# Shaping a minibinder against a MarR family regulator

The target, a MarR family transcriptional regulator from Pseudomonadota: MIGMKSQDIVVLLKLVSLQEQGEFAGHGEQRRGFAGEDPFSVRGLESLTGISKTEINASLKRSLSSGLAIKDRDTGRANPHRRNLYEFIVHGLKFVFPAKAGAMTRGIPTAFAAPMLKGLLVSGGEYIHIWPYAQGRDMGQSVAPLFKSVPEAVQKDERLYEYLALVDAIRLGNQRQAGLAGQRLSERFLKK

The starting design, a 63-residue minibinder: MSERWEQFVRFFESYFKRRYKEFRKDLKDDDDDSSGDGSESLKRFFRIFRLIRRIIRDHYRDQ

Here is the predicted structure of the unmutated complex.
Amino acid sequence: MIGMKSQDIVVLLKLVSLQEQGEFAGHGEQRRGFAGEDPFSVRGLESLTGISKTEINASLKRSLSSGLAIKDRDTGRANPHRRNLYEFIVHGLKFVFPAKAGAMTRGIPTAFAAPMLKGLLVSGGEYIHIWPYAQGRDMGQSVAPLFKSVPEAVQKDERLYEYLALVDAIRLGNQRQAGLAGQRLSERFLKK
Amino acid sequence: MSERWEQFVRFFESYFKRRYKEFRKDLKDDDDDSSGDGSESLKRFFRIFRLIRRIIRDHYRDQ
């Protein structure tokens, strides 16, 4: 069995985000993605995530093997198994890819400092958590993103940003904070 | 098997027991008169824990 890599979570969450965008926008040109490219294709995912096509293929194979994705019968594509993915994020991910707050840096807020999560939960720390990013406007303690392209990818997709911020809140938070982040994630992730 | 795997197993088993207790409490709070489907929820709970344990084990095996 080939072990999980941290970008596998990014790819799966991007697929969830795209599914929500399609559900909200209905049928039409938005489902075809940027410049007419199918956003669910390997090429589309590369463009949207900054993860290479070769790595996206490997990532999807790993996720199918682990049960975090299942093959969609209608499209033949890997589809996130939402329950399995949710439960792994909440209960297992921190044992595989633990998060650590590091040195002060400039970048993009993550965890409870993410803009869409502000006012939702009270941060337990003195400083906010930051994905390092040279053009970022915020200062805080560095947190390594699950993949190097995350700071750029989340600027193109607010839903993905929220999901990855909640993931970091779960990885970094105490039991109460992780529980609140998990509840918010389930409301978005597991609702019809 | 590595020392990290053994440390993980002990921590994960303790975490699992606590989550199981909380999961049982949540089921009661949501549906005090729930009957037959409680067994199916517990089966899913254990399947999820086995899934997570397998993923973590495979990760540390590849270290």

The site centers on a helical stretch of the target that includes E87, F88, H91, F95 and V96, flanked by S66, L68 and the N-terminal loop. The binder meets it with two helices, helix 2 supplying most of the contacts. All structures here are predictions, and every effect on binding is computed from them rather than measured.

## Helix 2 and the edges of the site

What does I52L do to the binder? It is predicted to destabilize the complex. Binder I52 rests against target E87 and F88, whereas the leucine variant has no reliable placement. The two side chains are isomers, so the position of the branch may matter here.

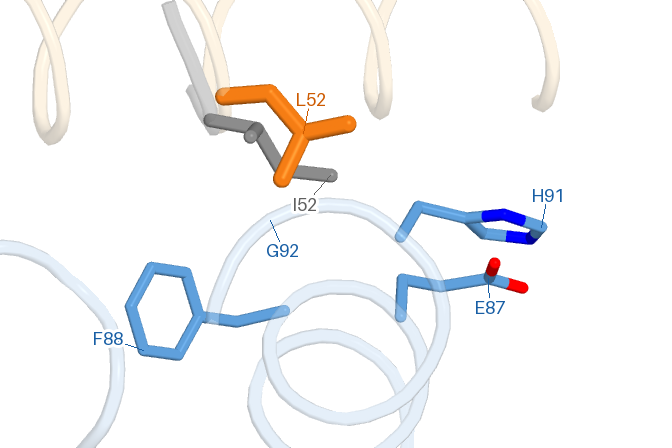
I52L near target E87, F88 and H91, with the old side chain gray, the new one orange and target residues blue. Here and below, any dashes link polar atoms that lie close in one sampled model; only those that persist from model to model count as bonds in the text.

How does E22D, in helix 1, compare with the start? It is a poorer predicted binder. Binder E22 only grazes target Q175, and aspartate keeps its charge with one carbon less. So faint a contact does not explain why the binding mode becomes uncertain.

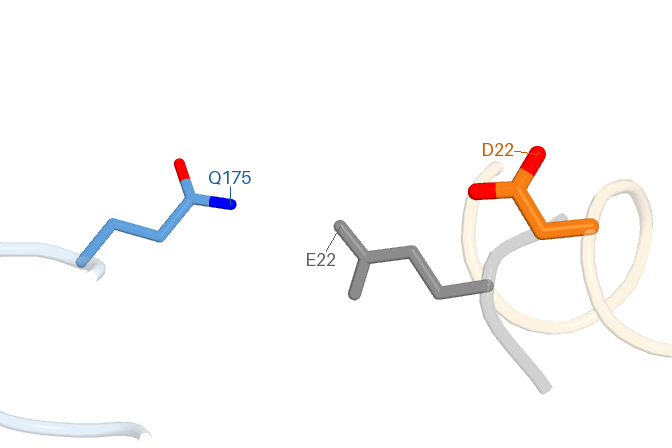
E22D near target Q175, overlaid on the earlier pose.

What about E22I+I52A+R61D? The predicted effect is negative, with no dependable arrangement of the chains. Binder E22 and R61 only brush target Q175 and M1, while alanine removes most of the side chain facing target E87 and F88. That loss is a plausible cause, but the substitutions cannot be separated.

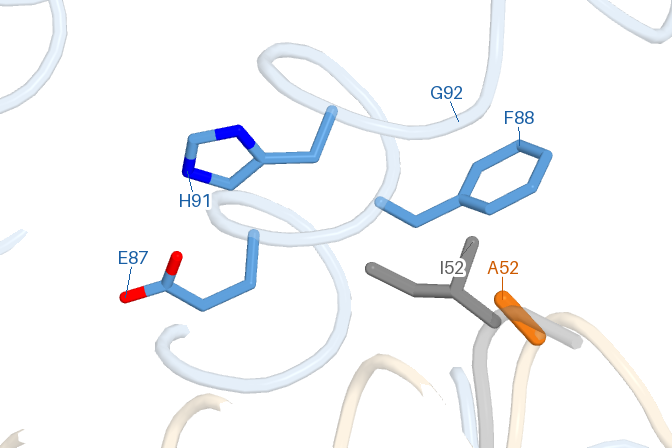
I52A near target E87 and F88, overlaid on the earlier pose.

How does R19Q+I55L+I56N fare? It is predicted to destabilize the complex and cannot be placed reliably. In the starting binder, R19 lies against target H91, I55 against target M4, S66, L68 and F88, and I56 against target F95 and V96. A polar amide may suit that last, greasy surface badly, though any of the substitutions could contribute.

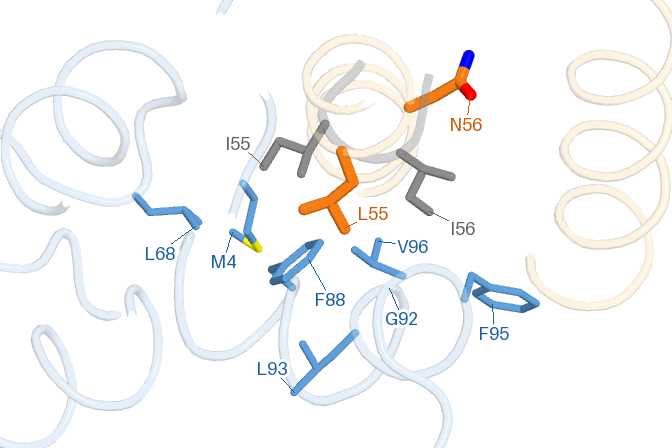
I55L and I56N near target L68, F88, F95 and V96, overlaid on the earlier pose.

What follows from F8Y+L51F+Y60P? The result is a poorer predicted binder of uncertain orientation. The substitutions add a hydroxyl beside target F95, enlarge the side chain on target N84, and remove the tyrosine that hydrogen-bonds to the target's F95 backbone. Proline also tends to break helices, another possible cause.

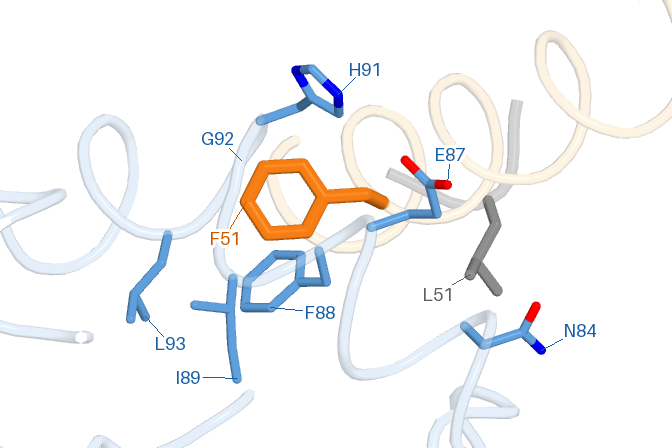
L51F near target N84, E87 and F88, overlaid on the earlier pose.

And I48V+L51P+I52A, all in helix 2? The predicted effect is negative, and no trustworthy complex emerges. The original side chains together cover target R83, N84, E87 and F88. Shrinking them while introducing a proline probably costs both packing and helical structure.

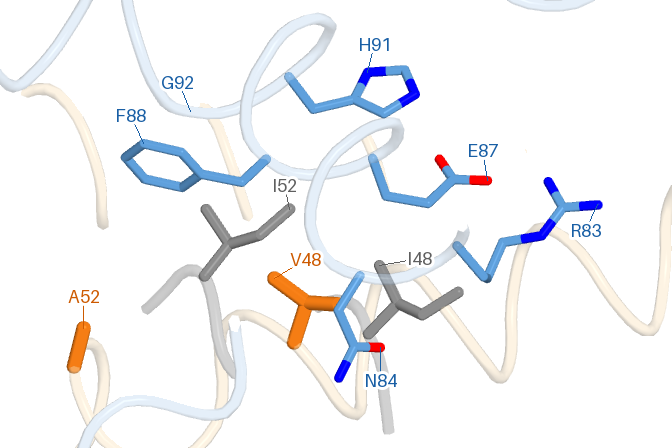
I48V and I52A near target R83, E87 and F88, overlaid on the earlier pose.

What happens with F11E+I52V+D62S? This step is predicted to stabilize the complex greatly, and it becomes the best design so far. Binder V52 sits against target F88 and H91, where isoleucine met E87 and F88. Binder E11 grazes target F95, whereas phenylalanine had no steady contact, and binder S62 keeps the hydrogen bond to the target's G3 backbone.

Elsewhere, binder Y15 gains contact with target K94, and binder H59 hydrogen-bonds to the target's M4 backbone. Binder R44 no longer sits near the like-charged target R83, while binder I55 loses target M4 and S66. The binder seems to settle differently, and no single substitution can take the credit.

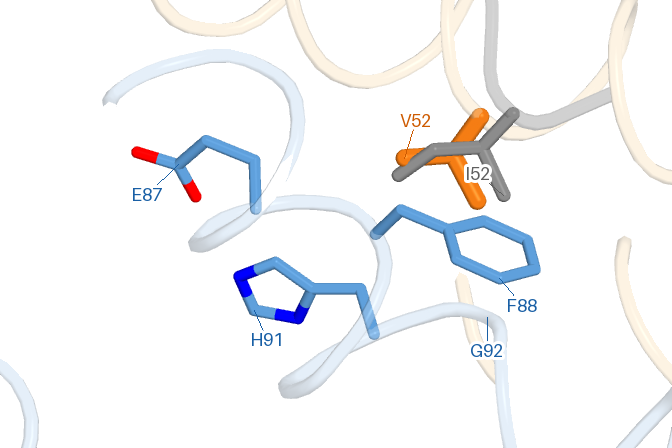
I52V near target E87, F88 and H91.

## Helix 1 against target H91 and F95

With those three substitutions carried forward, what does F12L do? It gives a poorer predicted binder. Leucine still reaches target F95, but binder Y15 loses target K94, and binder E22 loses a hydrogen bond to target Q175. The larger aromatic ring may position helix 1 better.

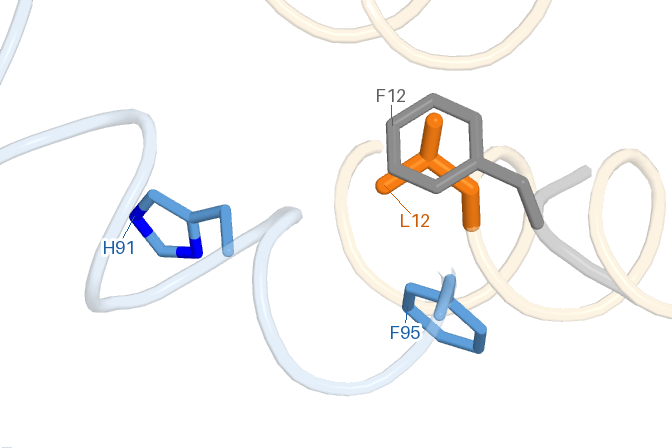
F12L near target H91 and F95.

What is the effect of Y15L? It is predicted to destabilize the complex. The binder's tyrosine hydrogen-bonds to target H91 and lies against H91, K94 and F95; leucine, with neither ring nor hydroxyl, touches only H91. Binder R19 picks up a hydrogen bond to target H91, apparently too little compensation when those to target Q175 and M4 also disappear.

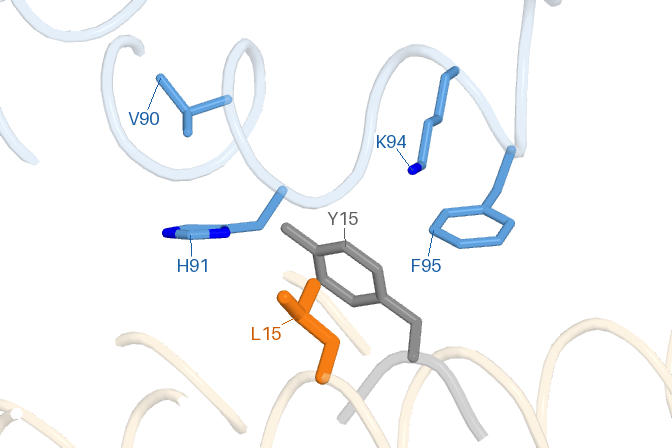
Y15L near target H91, K94 and F95.

## Around target F95 and V96

How does I56M compare with the best design so far? The predicted effect is negative. Methionine meets target F95 and V96 just as isoleucine does, so the contacts do not explain the difference. A flexible, unbranched chain may simply fit less snugly.

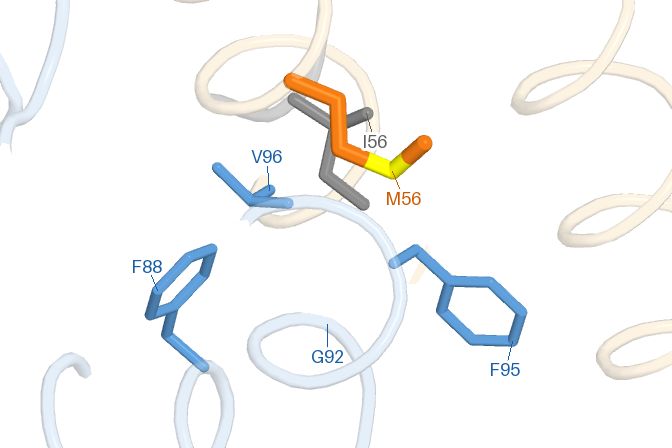
I56M near target F95 and V96.

Back in helix 1, what does F12G bring? It makes a poorer predicted binder. Glycine has only a marginal contact with target F95, where phenylalanine sat firmly. Together with the leucine result, this suggests that binder position 12 benefits from a full aromatic ring.

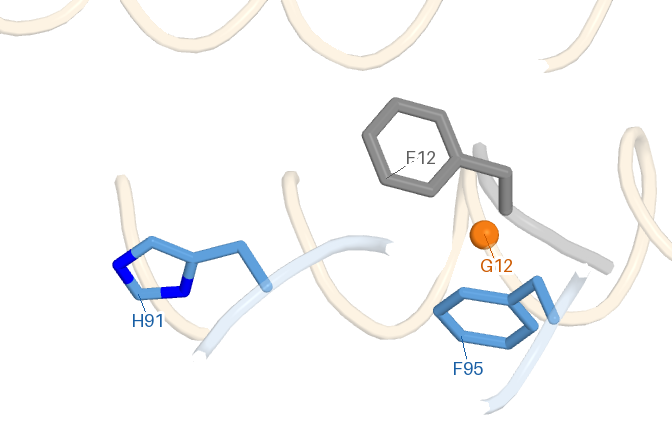
F12G near target H91 and F95.

What happens with I56R? It is predicted to destabilize the complex severely, and the binder can no longer be placed with confidence. A long, charged side chain replaces the isoleucine against target F95 and V96, a nonpolar surface that probably cannot compensate for burying a charge.

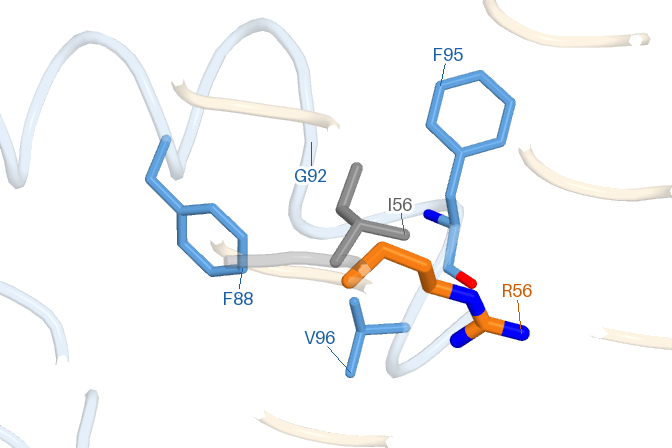
I56R near target F95 and V96, overlaid on the earlier pose.

And H59N, one turn along helix 2? This is a much poorer predicted binder. Asparagine keeps the hydrogen bond to the target's M4 backbone and the contact with target V96, but loses target F97. Binder Y60 and S62 also lose their hydrogen bonds to the target backbone, although binder I55 regains target M4 and S66. The histidine ring seems to brace this end of the helix.

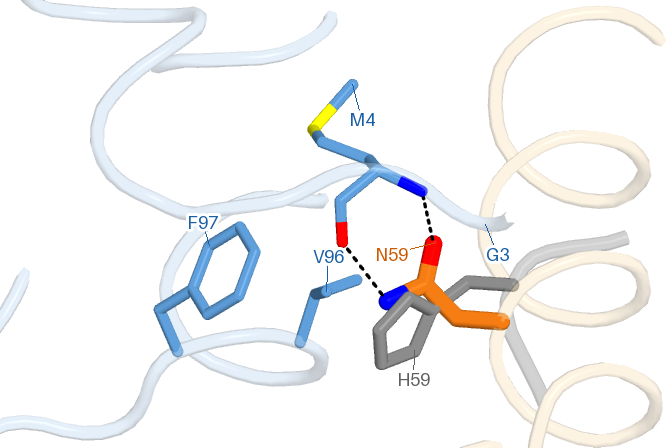
H59N near target M4, V96 and F97.

What does Y60N do? The predicted effect is strongly negative, leaving the binding mode unresolved. Binder Y60 hydrogen-bonds to the backbone of target F95. Asparagine can also donate hydrogen bonds, but is probably too short to stand in for tyrosine.

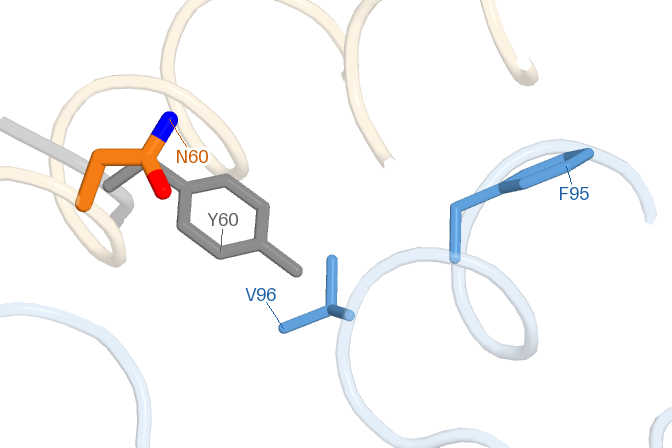
Y60N near target F95 and V96.

## The rim and the hydrophobic center

How does R19K, in helix 1, fare? It is a better predicted binder and becomes the best design so far. Arginine skims target Q175, whereas lysine skims target H91, and binder F49 gains contact with H91. The charge is unchanged, so the slimmer side chain may let its neighbors settle more closely, though such light contacts offer only a partial explanation.

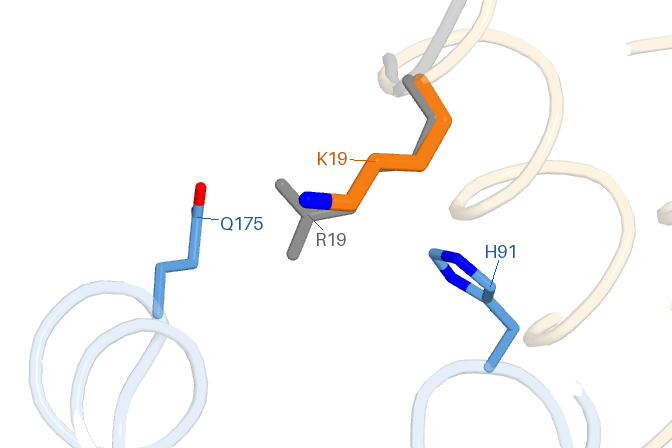
R19K near target H91 and Q175.

With binder K19 retained, what comes of I56V? It is predicted to destabilize the complex. Isoleucine now spans target G92, F95 and V96, while valine, one carbon smaller, reaches only V96. Given the methionine and arginine results, this position appears to need isoleucine's shape and reach as well as its nonpolar character.

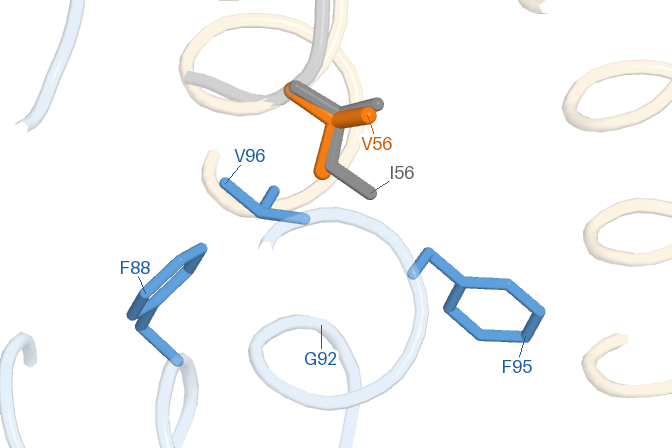
I56V near target G92, F95 and V96.

What about S41D+I55L+Y60F? The predicted effect is negative. Binder position 41 has no lasting contact either way, binder L55 adds target M4 to S66, L68 and F88, and binder K19 leans on target H91. Binder F60, however, lacks the hydroxyl and loses the hydrogen bond to the target's F95 backbone. That loss is a likely contributor, though this step does not isolate it.

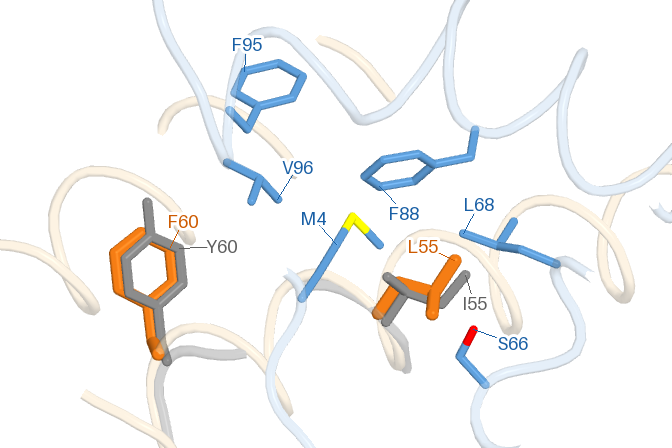
I55L and Y60F near target M4, L68, F88 and F95.

## What this target wants from a binder

The best design overall carries F11E+R19K+I52V+D62S and is a far better predicted binder than the start, with a confidently modelled interface: MSERWEQFVREFESYFKRKYKEFRKDLKDDDDDSSGDGSESLKRFFRIFRLVRRIIRDHYRSQ

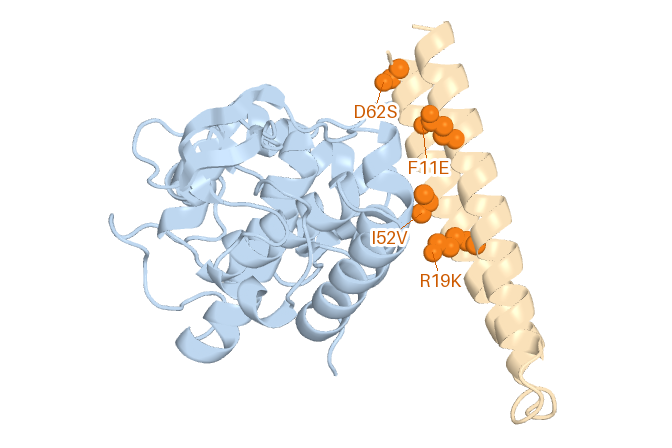
The whole final complex, with the target pale blue, the binder pale orange and side chains that differ from the start as orange spheres.

The predictions favor branched, nonpolar side chains along helix 2: binder V52 on target F88 and H91, I55 on target S66, L68 and F88, and I56 on target G92, F95 and V96. Isoleucine at 56 is the best supported, while valine at 52 is seen only alongside E11 and S62.

Around this center, they favor rings. Binder F12 and Y15 lie against target F95, and binder H59 against target V96 and F97. Hydrogen bonds run from binder Y15 to target H91, and from binder H59, Y60 and S62 to the target backbone at M4, F95 and G3. At binder position 19, lysine is preferred to arginine.

The predictions argue against a charged, flexible or shorter side chain at binder position 56, leucine at 52, and giving up the rings at 12, 15, 59 or 60. Proline in helix 2 and removal of the Y60 hydroxyl also look unfavorable, although both appear only in combination with other substitutions.